# Reading the interface between a minibinder and a YdhG-like protein

Our target is a YdhG-like domain-containing protein from Actinomycetes: MDEAVRRYRDEIAGPHQPLFDRLHRLILTTCPDAEVALSYGMPTYRVGTRRLNLGAWKHGLSLYVSPHRDGGFSTRHPELAAGKGTIKLTTEAAADISDKEFQDLIRAALGN

We start from this 76-residue minibinder: SEEREKELREAAEYFLEVVKDRLANSDNLKEDKDAKEALKEFLAFAGMDRAELRRLLREEGGFSEAEVDEIMAVLD

A model of the two together, with the target as the first chain:
Amino acid sequence: MDEAVRRYRDEIAGPHQPLFDRLHRLILTTCPDAEVALSYGMPTYRVGTRRLNLGAWKHGLSLYVSPHRDGGFSTRHPELAAGKGTIKLTTEAAADISDKEFQDLIRAALGN
Amino acid sequence: SEEREKELREAAEYFLEVVKDRLANSDNLKEDKDAKEALKEFLAFAGMDRAELRRLLREEGGFSEAEVDEIMAVLD
């Protein structure tokens, strides 16, 4: 894990750190060519010209994806959708979301 | 160049969504380190002055004048 990204992760409120670790692993296992660095003050995963940002908030983590590149995630989970391309996960809601569904989201955001 | 313009547009989309989220969810945006770093990094990447950033926030971000004032104050 990049040193700046690890530092960011360690500053996340303790109850949300496992969700970060889970999503970080899922992103890198789903897209092993993804480069990760701190960008816009938060972990950013890039494949080519595509990017996915993963940031902490009061009740969990936010995923920032390009509009129309979430694989239908916002349609299936409208209560988690905010604005264009923002998915706001509470740690509790994320526990009910399968790894497969997150992988589908990650693949849509960073894949072809 | 077309590639640079595409990169800038995509960076602006992410930036605007990040700022919108932080504005809606931070108790005090001026003390939100994620918002401050996002603003600083985007300005460095885009090469925008404050007037251009203000225009981006209003026209592409859809922020009100009061919201733009709050966002711009993070840089102070």

The site on the target combines strands and loops. The strands supply Met42, Arg51, Ser62, Tyr64, Thr86 and Lys88, while the loops bring in Tyr40, Trp57, Lys58, Val65 to Pro67, and Ala82 to Gly85. Every structure and outcome we discuss is computed from a model of the interface, and none is measured. Each step edits the current lead, the best design so far, and is compared with it.

## The first helix and the target's Tyr40, Arg51 and Trp57

We begin in the binder's first helix, changing alanine 11 to glutamate. The starting design has no reliable placement on the target, so we cannot assign the alanine any partners. The variant ranks better and becomes the current lead. Glu11 hydrogen-bonds to the target's Tyr40 and forms a salt bridge with Arg51, which suggests that its carboxylate fixes the helix in place.

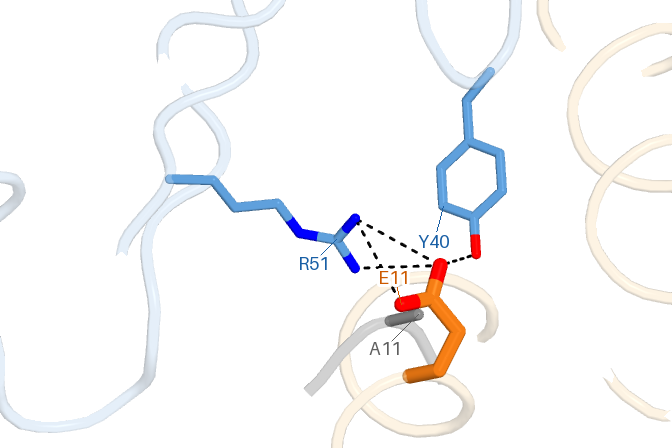
Alanine 11 to glutamate, with the old side chain in gray, the new one in orange, and the target's Tyr40 and Arg51 in blue. Here and below, any dashes link polar atoms that lie close in one sampled model; a bond that most other predictions lack is treated as absent in the text.

Next comes arginine 22 to isoleucine, at a residue that hydrogen-bonds to the backbone of the target's Ala56. Computed binding goes down, so the arginine stays. Isoleucine rests against the target's Trp57, but the binder shifts, gaining some contacts while its Glu11 and Phe15 lose theirs with Tyr40. The arginine probably helps keep the helix in register.

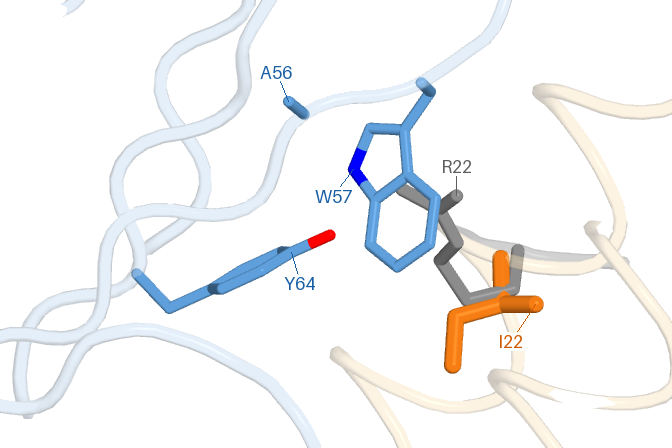
Arginine 22 to isoleucine, beside the target's Ala56, Trp57 and Tyr64.

Now take glutamate 11 to leucine, replacing the partner of the target's Tyr40 and Arg51. This ranks worse, and we keep the glutamate. The binder can no longer be placed with confidence, plausibly because leucine offers neither a charge nor a hydrogen-bonding group.

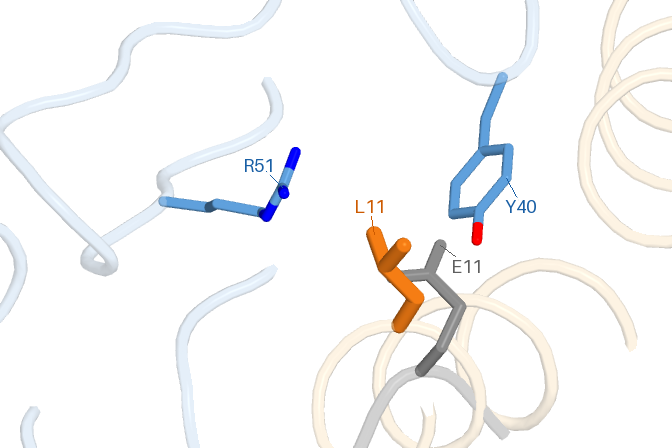
Glutamate 11 to leucine, with the target's Tyr40 and Arg51.

## The middle of the helix and the loops around Tyr64

The binder's Glu17 lies against the target's Gly83 and Lys84, hydrogen-bonding to the Lys84 backbone and to Thr86. Changing glutamate 17 to tryptophan is predicted to be neutral, and the current lead stands. The ring keeps a bond to Thr86 and meets the target's Tyr64, Val65 and Lys84, while the binder's Asp21 loses its bond to the target's Ser62. Gains and losses may simply cancel.

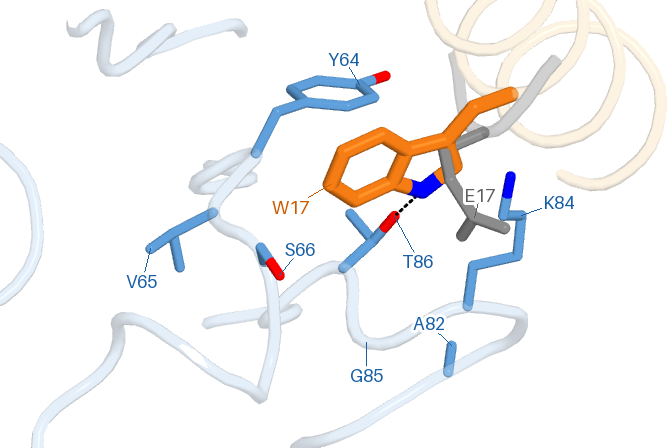
Glutamate 17 to tryptophan, among target residues including Tyr64, Val65, Lys84 and Thr86.

Next door, we change valine 18 to arginine, where the valine sits against the target's Tyr64. The modelled interaction gets weaker, so valine remains. Arginine also reaches the target's Tyr40 and Met42, but the binder's Tyr14, Phe15 and Glu17 each give up some packing. A long, charged side chain seems to crowd this largely hydrophobic patch.

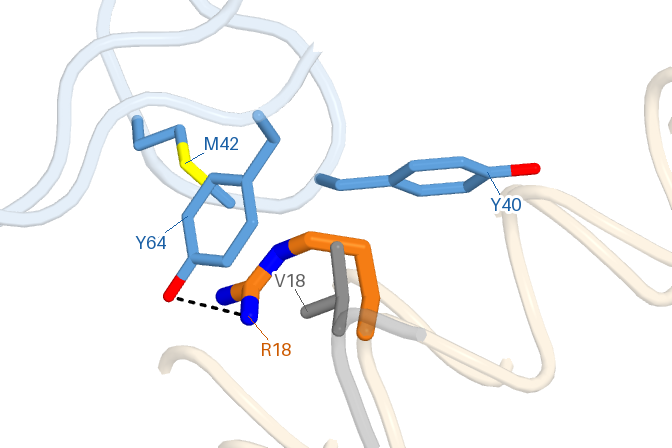
Valine 18 to arginine, facing the target's Tyr40, Met42 and Tyr64.

What about tyrosine 14 to serine? The tyrosine lies along the target's Arg51, Val65 and Ser66 and bonds to the backbones of Arg51 and Ser66. The ranking hardly moves, and the edit is not carried forward. Serine only grazes the target's Tyr40, Arg51 and Asn53. A new bond from the binder's Glu17 to the target's Gly85 backbone may compensate, though the contacts do not fully explain the tolerance.

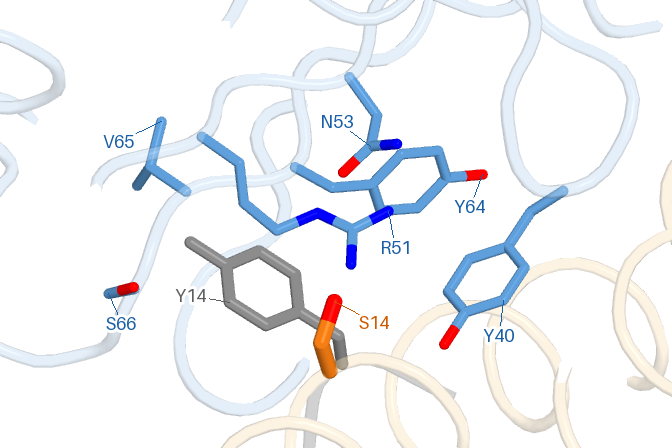
Tyrosine 14 to serine, with target residues including Arg51, Asn53, Val65 and Ser66.

The binder's Glu13 just brushes the target's Pro67. With glutamate 13 to lysine, computed binding stays about level, and the current lead is unchanged. Lysine finds no lasting partner, so reversing the charge alone appears to matter little here.

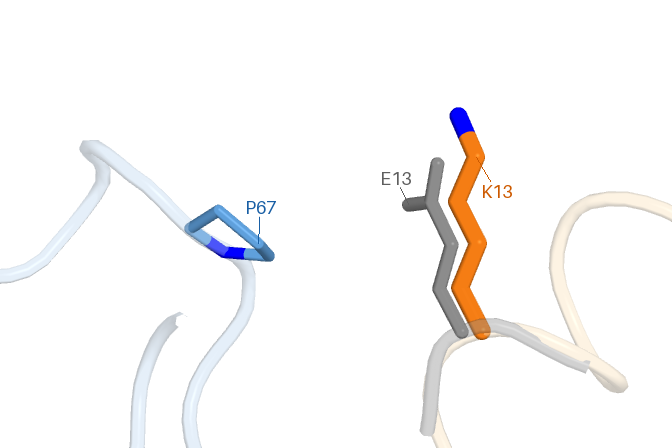
Glutamate 13 to lysine, near the target's Pro67.

From that same glancing contact with Pro67, we try glutamate 13 to tyrosine. Computed binding goes up sharply, giving us a new current lead. The tyrosine settles against the target's Val65, Ser66, Pro67 and Lys84 and hydrogen-bonds to the backbones of Val65 and Gly85. The binder's Glu17 also gains bonds to the target backbone at Gly85 and Thr86. A rigid ring tipped with a hydroxyl likely suits this gap because it can bridge the loops on either side.

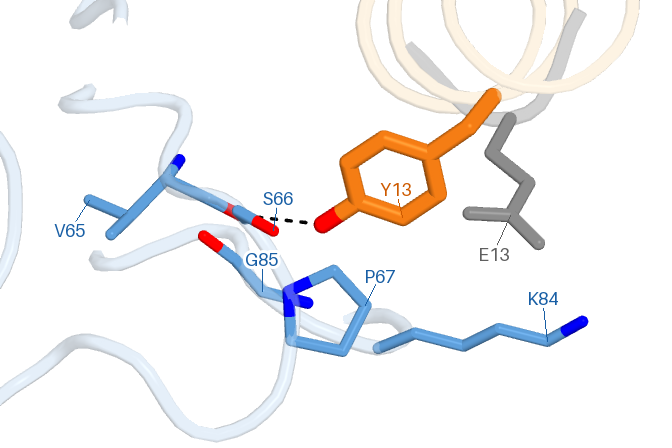
Glutamate 13 to tyrosine, with the target's Val65, Ser66, Pro67, Lys84 and Gly85.

## Polar contacts across the site

This step pairs tyrosine 14 to phenylalanine with glutamate 37 to aspartate, in the second helix. Tyr14 bonds to the target backbone at Arg51 and Ser66, and Glu37 leans on the target's Tyr40 and Gly41. The pair ranks worse and is set aside. Phenylalanine preserves the ring's packing without those bonds, and aspartate reaches only Gly41. Either loss could contribute, but serine's earlier tolerance at position 14 cautions against blaming the missing hydroxyl alone.

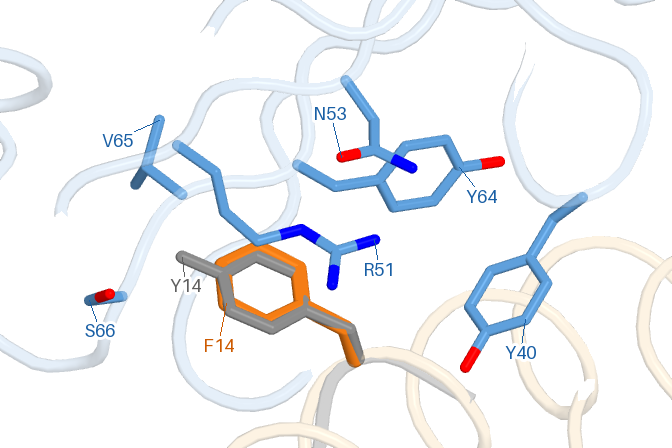
Tyrosine 14 to phenylalanine, with target residues including Arg51, Tyr64, Val65 and Ser66.

We turn to glutamate 11 to phenylalanine, where the glutamate bonds to and rests on the target's Tyr40 while pairing with Arg51. The edit is predicted to be strongly deleterious, and we drop it. The binder's position becomes uncertain, suggesting that an aromatic ring cannot stand in for those polar contacts.

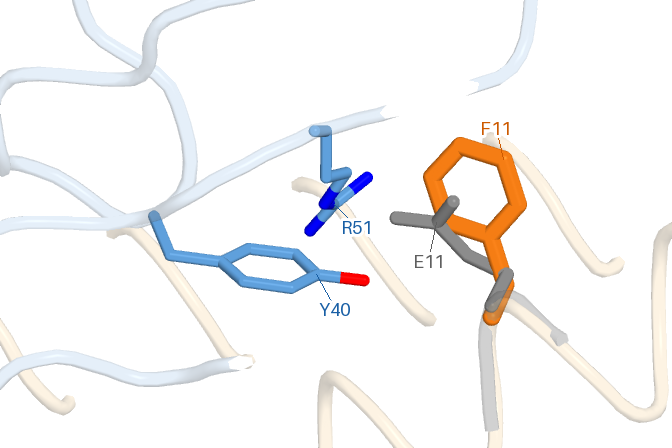
Glutamate 11 to phenylalanine, overlaid on the earlier design's pose beside the target's Tyr40 and Arg51.

Now consider glutamate 17 to aspartate. The glutamate touches the target's Gly83 and Lys84, bonding to the backbone from Lys84 to Thr86 and to the Thr86 side chain. The modelled interaction gets much weaker, so glutamate stays. Aspartate keeps those bonds but loses Gly83, and the binder's Glu11 and Asn25 lose packing against the target's Tyr40 and Lys88, respectively. Since the larger tryptophan is tolerated in an earlier design, reach may be the issue: a shorter side chain could tug the helix out of position.

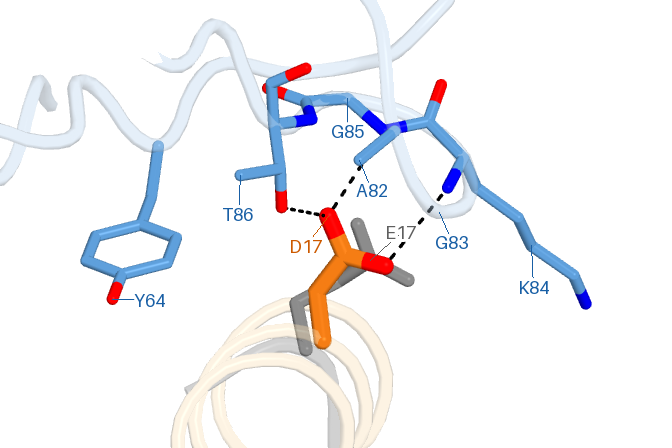
Glutamate 17 to aspartate, with the target's Tyr64 and Ala82 through Thr86.

In the binder's connecting loop, we change aspartate 27 to tyrosine, at a residue that only skims the target's Lys58. This ranks far worse and is discarded. Tyrosine makes similarly faint contact, while the binder's Tyr13 and Glu17 lose part of their hold on the target. Removing a negative charge near a lysine may matter, but the local contacts do not explain so large a drop.

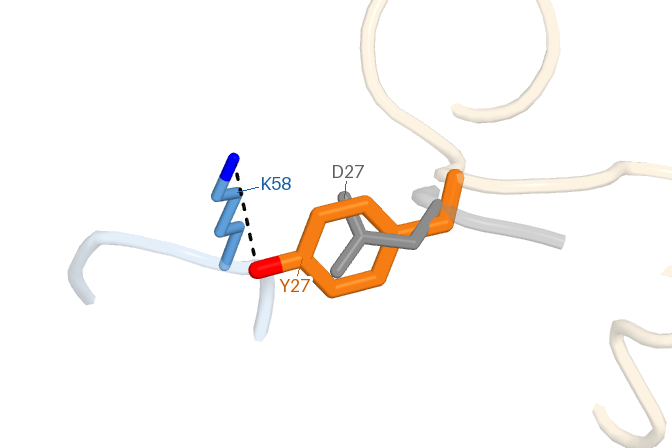
Aspartate 27 to tyrosine, near the target's Lys58.

With glutamate 11 to valine, we replace the side chain that engages the target's Tyr40 and Arg51. Computed binding goes down steeply, and glutamate is retained. The model finds no dependable placement. Like alanine, leucine and phenylalanine, valine is nonpolar, so the common problem is probably chemistry more than size.

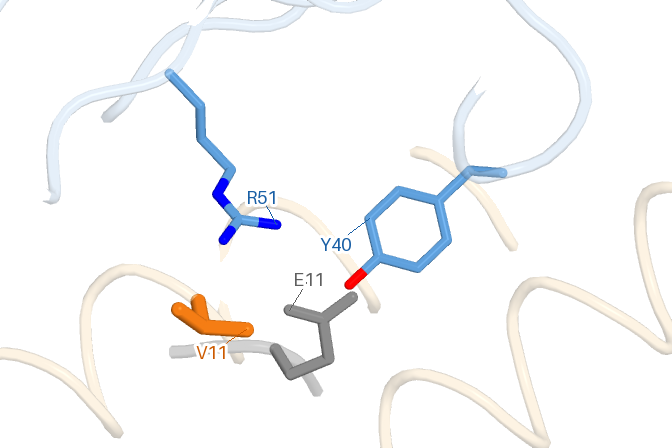
Glutamate 11 to valine, with the target's Tyr40 and Arg51.

## Both helices, from the target's Met42 to Lys88

Here we combine aspartate 34 to valine with glutamate 37 to alanine. Asp34 bonds to the target's Tyr8 and touches both it and Met42, while Glu37 lies against the target's Tyr40 and Gly41. The modelled interaction gets stronger, and both edits enter the current lead. Val34 rests on Met42 and Ala37 on Tyr40, which the binder's Val18 now also touches. Small nonpolar groups may suit this surface better than carboxylates, which are costly to strip of water, but we cannot credit either edit separately.

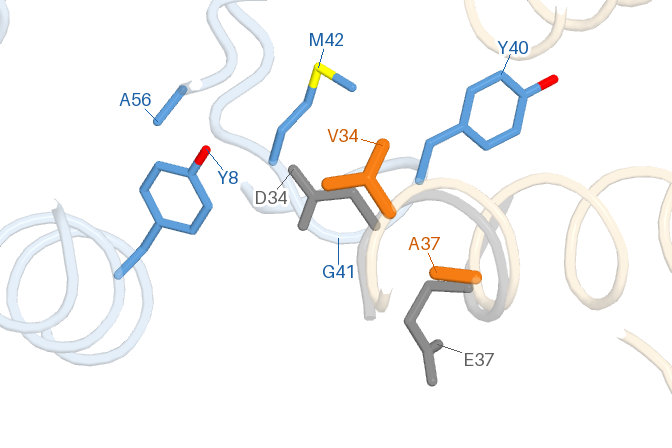
Aspartate 34 to valine and glutamate 37 to alanine, with target residues including Tyr8, Tyr40, Gly41 and Met42.

Another step joins glutamate 11 to phenylalanine with aspartate 21 to proline. Glu11 holds the target's Tyr40 and Arg51; Asp21 bonds to the target's Ser62 and Tyr64 and forms a salt bridge with Lys88. Together the edits are predicted to be highly deleterious, and neither is kept. No trustworthy arrangement emerges. Proline removes a carboxylate and may distort the helix, but phenylalanine at position 11 unsettles the earlier design by itself, so proline's share is unknown.

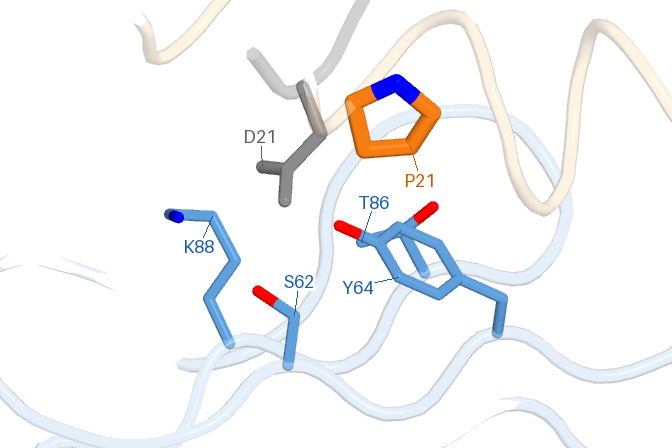
Aspartate 21 to proline, overlaid on the earlier design's pose with the target's Ser62, Tyr64, Thr86 and Lys88.

Then we change tyrosine 13 to glutamate. The tyrosine lies along the target's Val65 to Pro67 and bonds to the Val65 and Gly85 backbones. The variant ranks worse, so tyrosine stays. Glutamate touches only Pro67, and the binder's Tyr14 and Glu17 lose contacts too, consistent with the ring supporting its neighbors as it bridges the loops.

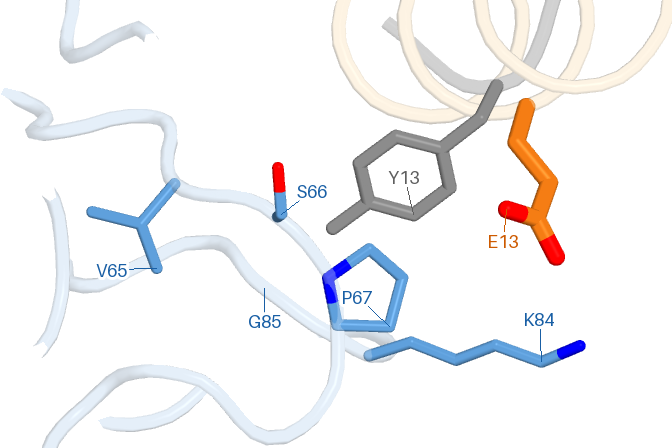
Tyrosine 13 to glutamate, with the target's Val65, Ser66, Pro67, Lys84 and Gly85.

## The whole interface

The best design overall carries alanine 11 to glutamate, glutamate 13 to tyrosine, aspartate 34 to valine and glutamate 37 to alanine. It ranks far better than the start, and its interface is predicted with confidence.

Here is its sequence: SEEREKELREEAYYFLEVVKDRLANSDNLKEDKVAKAALKEFLAFAGMDRAELRRLLREEGGFSEAEVDEIMAVLD

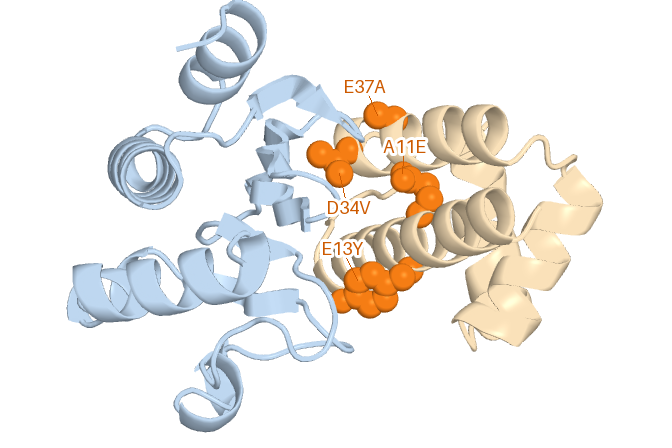
The whole final complex, with the target in pale blue, the binder in pale orange, and side chains that differ from the start as orange spheres.

So what does this target want from a binder? The predictions favor a first helix with glutamate at 11 for the target's Tyr40 and Arg51, tyrosine at 13 to bridge its Val65 and Gly85 loops, and a side chain with glutamate's reach at 17. They prefer compact valine at 18, arginine at 22 for the target's Ala56 backbone, and aspartate at 27, which forms a salt bridge with the target's Lys58 in the final model. The binder's Asp21 ties into the target's Ser62, Tyr64 and Lys88, though it is never edited alone, and position 14 is more forgiving than its contacts suggest. On the second helix, small nonpolar residues at 34 and 37 are favored as a pair against the target's Met42 and Tyr40.

The same predictions advise against nonpolar residues at 11, aspartate at 17, arginine at 18, isoleucine at 22 and tyrosine at 27, and against giving up the ring at 13 for a charged side chain.